Scientist: An arginine on one of the target's loops faces a pair of the binder's glutamates. The target is a plasmid stabilization protein from the Parcubacteria group, possibly just one domain of it, and the binder is a 70-residue minibinder.

Target sequence: MHRKLLFLHLSENDAREIAAYIADDNPTAAQRFRAAFGETTELLLRMPHIGSLRVSGKLALEDIRVVPVKDFERYFIFYRPIDEDIEIVRVLHGARDYASPF

Starting binder: MDLIKRIMYDFFRDNPEELRAVLERHGLHLDFDFDPDMDDEEIDDMEISDEDEETFLKVRMLLIRELLEQ

This is the structural model for those sequences.
Amino acid sequence: MHRKLLFLHLSENDAREIAAYIADDNPTAAQRFRAAFGETTELLLRMPHIGSLRVSGKLALEDIRVVPVKDFERYFIFYRPIDEDIEIVRVLHGARDYASPF
Amino acid sequence: MDLIKRIMYDFFRDNPEELRAVLERHGLHLDFDFDPDMDDEEIDDMEISDEDEETFLKVRMLLIRELLEQ
């Protein structure tokens, strides 16, 4: 396997905070989120261009792509293919106001 | 909500034929009237029904599941 996942510190914090938020209500669901997040990012290693491009705003100029986390349809992984690697930039809930996340 | 509307718009703009194929393949319908020339303010002001939002989320999840099964 030649391609690697590169997690930005913000994305690691995002995933940790989301899992903690879910665990407050449902610890079993938090475990499933962690597994689904890993499974979805592993899919990006095989198919880096399956996410949609951001076509407007600042991120359109940075080649950021977006996919949902498996089984957690309102959580989205923002990532960027860099050479042969996949950079995970953020993991955000779709209900967040757009004013400040980037 | 604003993030989902932006993601939905971006997906429609980039992938109109893939979207049509997935909807047809799974018997789904979106009543969303796409306009490729909208600016950021118009996109943020779009009215998306709860039904269309749920259908879009389902479409994205079906795509992920299909790829994971290959």
């Amino acid at each position: 396997m030649h391609r690697k996942l590169l997690f930005l510190h913000l994305s690691e914090n995002d995933a940790r905070e989301i899992a903690a938020y879910i665990a407050d209500d449902n610890p079993t669901a938090a475990q499933r989120f962690r597994a689904a997040f890993g499974e979805t990012t592993e899919l990006l290693l095989r198919m880096p261009h399956i996410g949609s491009l951001r076509v407007s705003g600042k991120l359109a100029l940075e080649d950021i792509r977006v996919v949902p986390v498996k089984d957690f349809e309102r959580y989205f992984i923002f990532y960027r293919p860099i050479d042969e690697d996949i950079e995970i930039v953020r993991v955000l809930h779709g209900a967040r106001d757009y004013a400040s996340p980037f | 909500m604003d993030l989902i509307k932006r993601i939905m718009y971006d997906f429609f703009r980039d992938n109109p034929e893939e979207l049509r194929a997935v909807l047809e393949r799974h018997g789904l319908h979106l009543d969303f009237d796409f306009d490729p020339d909208m600016d950021d303010e118009e996109i943020d002001d779009m009215e998306i029904s709860d039904e269309d939002e749920e259908t879009f989320l389902k479409v994205r999840m079906l795509l992920i599941r299909e790829l994971l099964e290959q």

Colleague: That arginine is the target's R74, and the binder meets the site with its first and fourth helices. All structures and outcomes here are computed, not measured. Each round compares one substitution with the reference, the best design so far.

Scientist: After E53A, does binding go down?

Colleague: Yes, it is predicted to fall sharply. The binder's E53, on helix 4, forms a salt bridge with the target's R74. Alanine has neither the charge nor the reach for that, and the variant has no reliable bound arrangement.

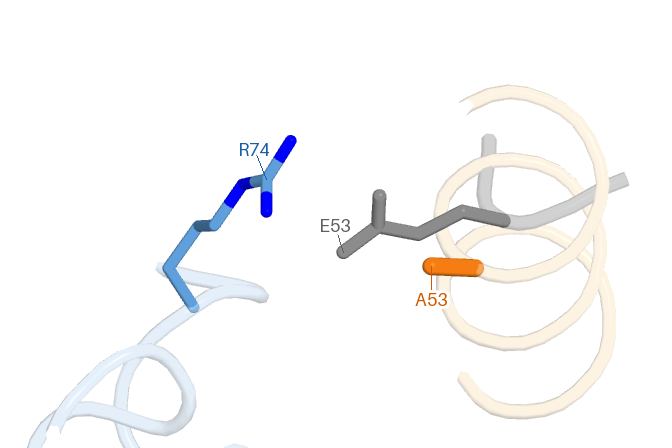
E53A near the target's R74, with the old side chain gray, the new one orange and target residues blue. The close-ups each come from a single predicted structure, whose polar contacts are dashed; only those that persist from model to model count as bonds in the text.

Scientist: Tell me whether R65Q improves affinity.

Colleague: No, predicted affinity drops steeply. The binder's R65, further along helix 4, pairs with the target's D71. Glutamine can form hydrogen bonds but is neutral, so the missing charge may be why the docking becomes uncertain.

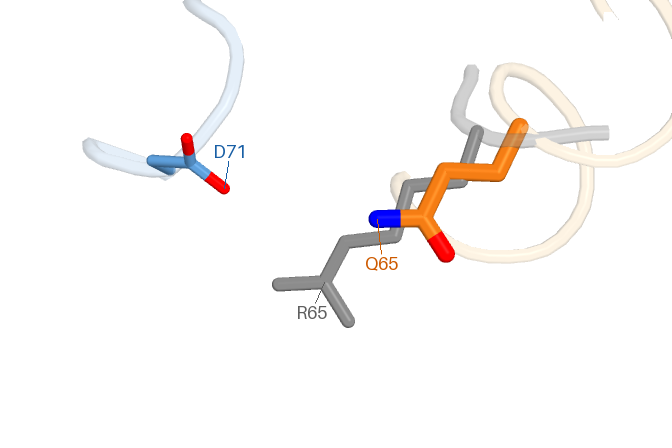
R65Q beside the target's D71.

Scientist: Does F11L improve binding?

Colleague: No, it makes modelled binding much worse. The binder's F11, on helix 1, rests against the target's S52. Leucine is still hydrophobic, though smaller and without a flat ring. That modest contact hardly explains why the complex can no longer be placed with confidence.

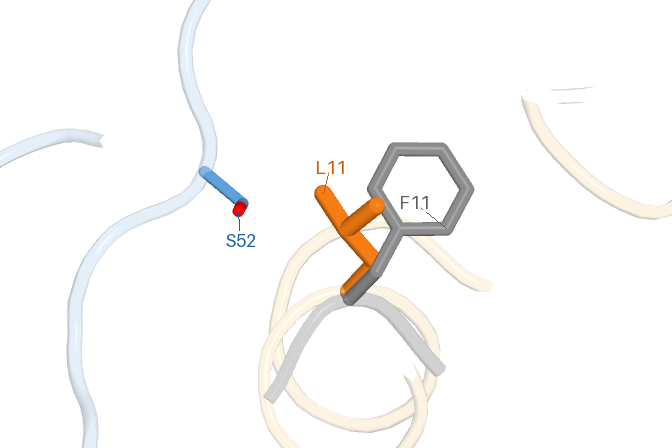
F11L laid onto the earlier design's pose, near the target's S52.

Scientist: Does binding weaken with I64W?

Colleague: Yes, greatly, in the prediction. The binder's I64, on helix 4, nestles against the target's V67, P68 and K70. Tryptophan's double ring is probably too bulky for that space, and no dependable complex emerges.

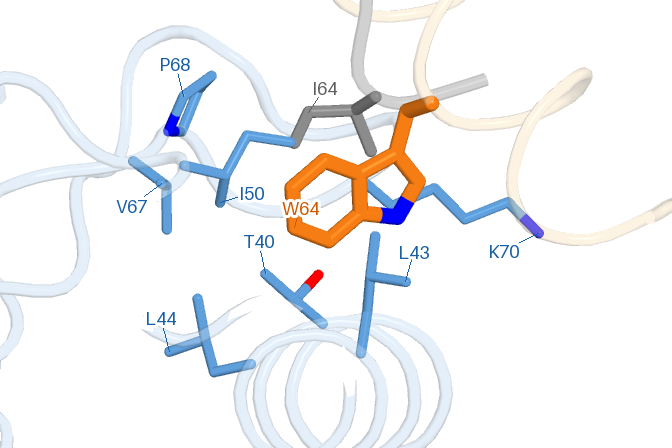
I64W among the target's T40, L43, V67, P68 and K70.

Scientist: Would D14F raise affinity?

Colleague: No, computed affinity falls a long way. The binder's D14, on helix 1, hydrogen-bonds to the backbone of the target's L53. A phenyl ring cannot take over that bond, and the binder's position becomes unclear.

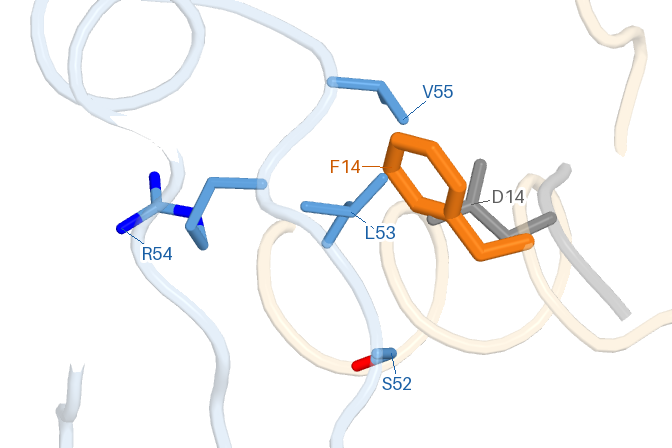
D14F laid onto the earlier design's pose, by the target's S52, L53, R54 and V55.

Scientist: Does D14L help binding?

Colleague: No, predicted binding is again far worse, with no trustworthy docking. Leucine is nearer aspartate in size, yet equally unable to bond with the target's L53 backbone. Together, these substitutions suggest that the trouble is lost polarity more than added bulk.

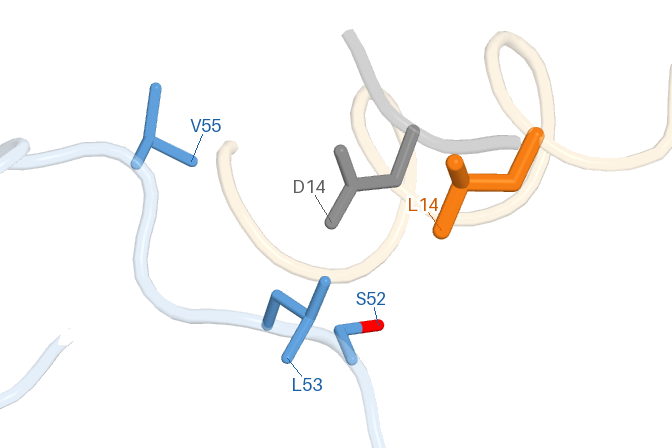
D14L near the target's S52, L53 and V55.

Scientist: With E53Y, does binding decline?

Colleague: Yes, a large decline is predicted. Tyrosine could in principle stack against the target's R74, but it lacks the negative charge of the binder's glutamate. The placement is unreliable, so a ring appears to be no replacement for the salt bridge.

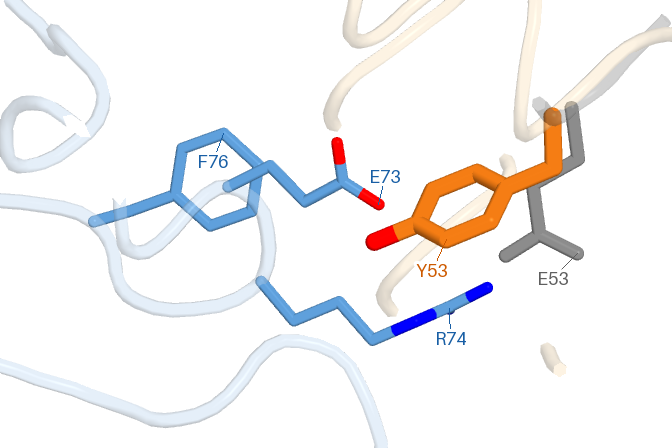
E53Y laid onto the earlier design's pose, near the target's E73, R74 and F76.

Scientist: Is affinity any higher with R60K?

Colleague: No, it is expected to be much lower. The binder's R60, on helix 4, lies against the target's P68 and hydrogen-bonds to the backbone of its V66. Lysine keeps the charge but loses the broad, flat guanidinium group. The docking turns doubtful, which suggests that charge alone is insufficient.

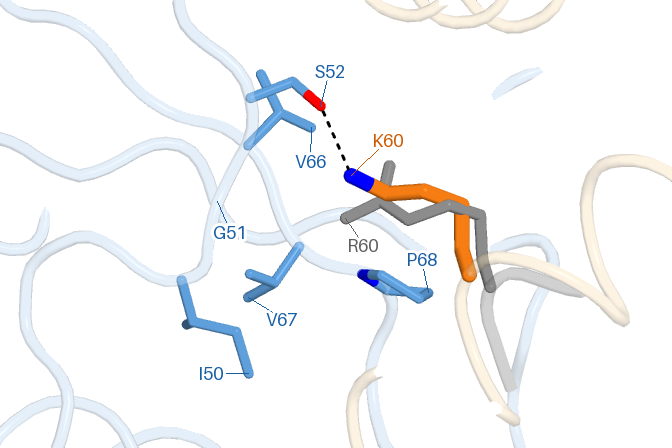
R60K beside the target's V66, V67 and P68.

Scientist: Does D10Q improve binding?

Colleague: No, modelled binding is far poorer. The binder's D10, on helix 1, touches the target's R54 and V55 and forms a salt bridge with R54. Glutamine is neutral and longer. Either difference might matter, and without a credible complex the two cannot be separated.

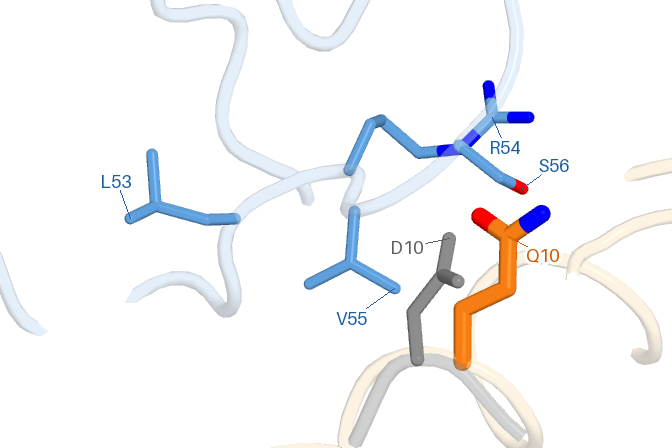
D10Q laid onto the earlier design's pose, along the target's L53, R54, V55 and S56.

Scientist: After E53R, does binding go down?

Colleague: Yes, heavily, by prediction, and the binder finds no settled position. The substitution puts a positive charge opposite the target's R74, where repulsion is likely. Alanine, tyrosine and arginine all remove the binder's carboxylate here, which is the simplest explanation for their shared result.

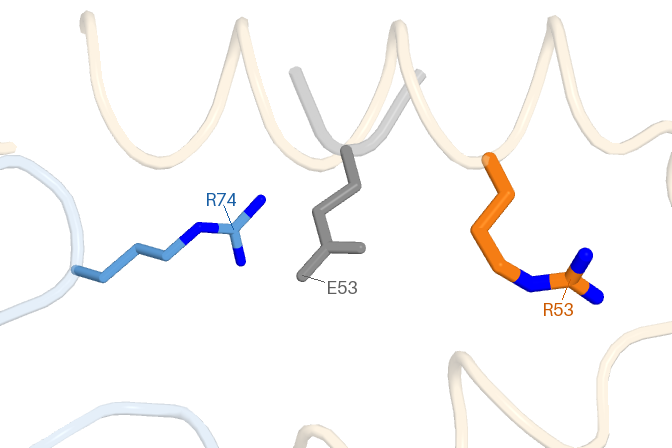
E53R laid onto the earlier design's pose, facing the target's R74.

Scientist: Tell me whether L68A improves affinity.

Colleague: No, predicted affinity drops. The binder's L68, at the end of helix 4, covers the target's E39, L43 and K70, whereas alanine reaches only L43. Helix 1 also changes partners: the binder's R6 gains contact with the target's V55 and S56, while its D10 loses the bridge to R54. Thinner packing is a plausible cause, though not the only one.

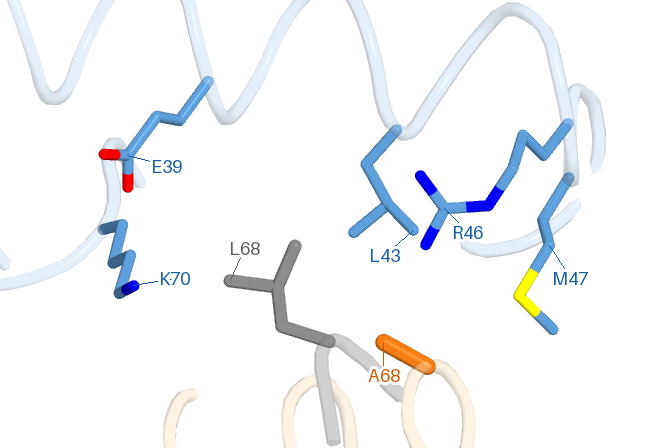
L68A near the target's E39, L43 and K70.

Scientist: Does L3F strengthen binding?

Colleague: No, it makes computed binding much weaker. The binder's L3, early in helix 1, tucks among the target's F78, L92, G94 and Y98. Those aromatic neighbors might seem to welcome another ring, but the fit becomes uncertain. Phenylalanine is probably too large or rigid for the pocket.

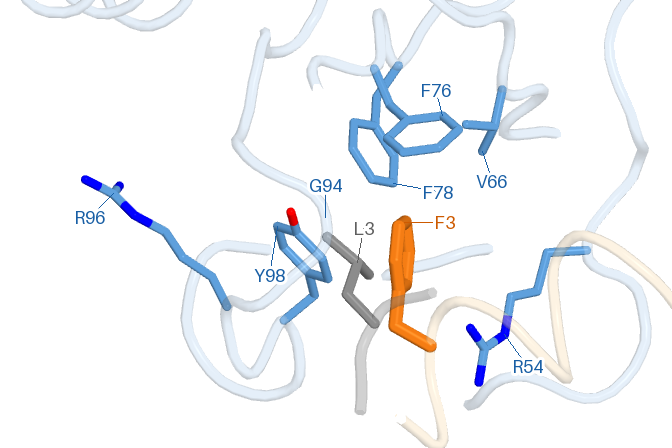
L3F among the target's F76, F78, G94 and Y98.

Scientist: Does binding fall with I64L?

Colleague: No, it is predicted to rise instead, and this variant becomes the reference. Leucine keeps the contacts with the target's P68 and K70 and trades V67 for T40. It matches isoleucine in size but branches further from the backbone and suits helices well, so it may sit better without tryptophan's bulk. Meanwhile, the binder's D10 gains contact with the target's L53 and loses its bridge to R54.

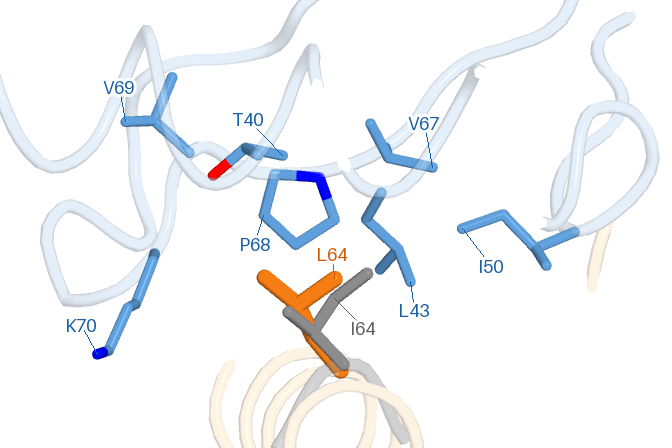
I64L among the target's T40, V67, P68 and K70.

Scientist: Would adding D10A improve affinity?

Colleague: Yes, predicted affinity improves, and the new reference carries both I64L and D10A. Before this round, the binder's D10 touches the target's L53 and R54 and bonds to the R54 backbone. Alanine rests on the target's V55 instead. The binder's R13 gains a hydrogen bond to the L53 backbone, while its R60 loses the one to the target's V66 and its L57 leaves the target's F76. A small side chain may let this loop settle against helix 1, whereas glutamine could crowd it. That comparison is tentative, because D10Q is made without I64L.

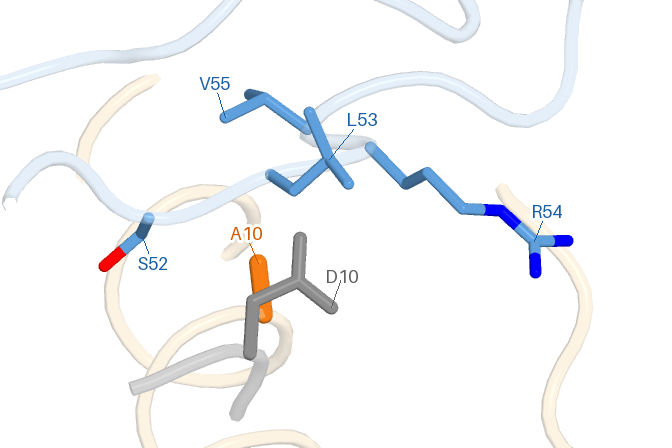
D10A next to the target's S52, L53, R54 and V55.

Scientist: Does Q70F improve binding?

Colleague: No, it makes predicted binding far worse. The binder's last residue, Q70, only grazes the target's R46 and M47, and phenylalanine finds no lasting partner. The binder's L64 also loses touch with the target's T40. These small changes do not really account for so large a drop.

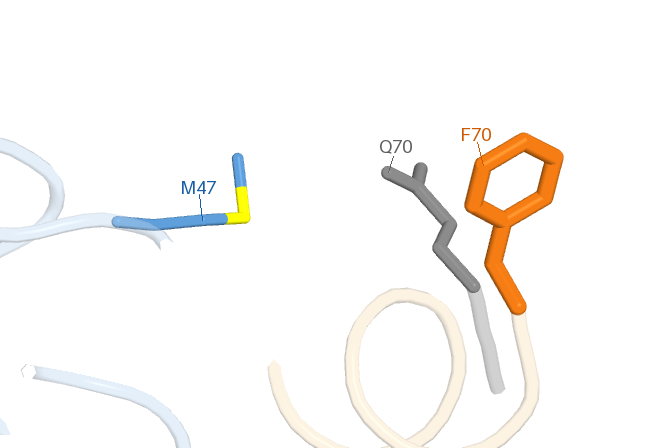
Q70F near the target's M47.

Scientist: After I4V, does binding go down?

Colleague: No, it stays about level in the prediction, and the reference is unchanged. The binder's I4, on helix 1, touches the target's F76 and G94, and the shorter valine keeps only G94. The binder's D40, on helix 3, gains a hydrogen bond and contact with the target's S56, which may offset the loss.

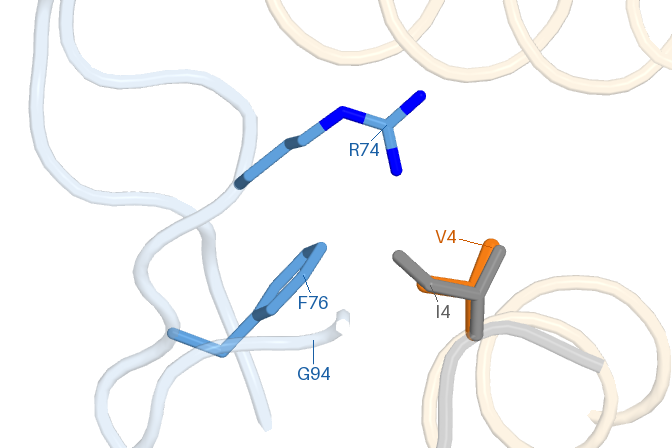
I4V near the target's R74, F76 and G94.

Scientist: Which design is best overall?

Colleague: The one carrying I64L and D10A. It is predicted to bind far better than the starting design, and its interface is modelled with confidence.

Final binder: MDLIKRIMYAFFRDNPEELRAVLERHGLHLDFDFDPDMDDEEIDDMEISDEDEETFLKVRMLLLRELLEQ

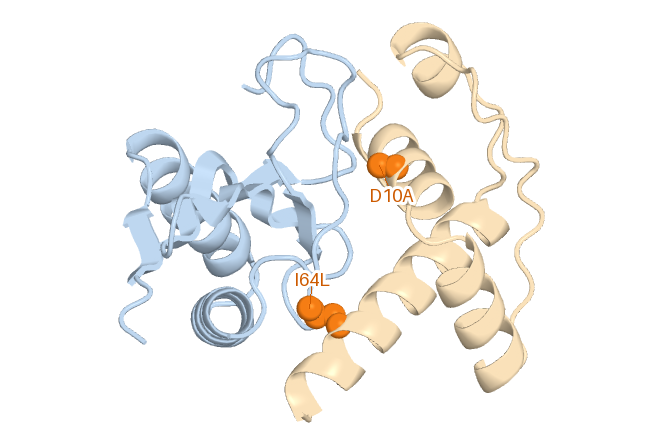
The whole final complex, with the target pale blue, the binder pale orange and the side chains that differ from the start as orange spheres.

Scientist: What does this target want from a binder?

Colleague: The predictions favor aliphatic side chains of the right size, flanked by matched charges. On the binder's helix 1, L3 fills the pocket by the target's F78, L92 and Y98, I7 lies against V55, V66 and F76, and a small alanine at position 10 meets V55. Position 4 tolerates isoleucine or valine. On helix 4, the binder's L57, M61, L64, L67 and L68 cover a surface running from the target's R74 past P68 to L43.

For charge, they favor the binder's E53 opposite the target's R74, and its R65 opposite D71. They also favor keeping the binder's R60, F11 and polar D14, although these are varied only in the starting design, and the last two are not among the final design's contacts.

The substitutions to avoid, by these predictions, are large rings at binder positions 3, 64 and 70, hydrophobic residues at 14, glutamine at 10, trimming L68 to alanine, and removing the charge at 53 or 65.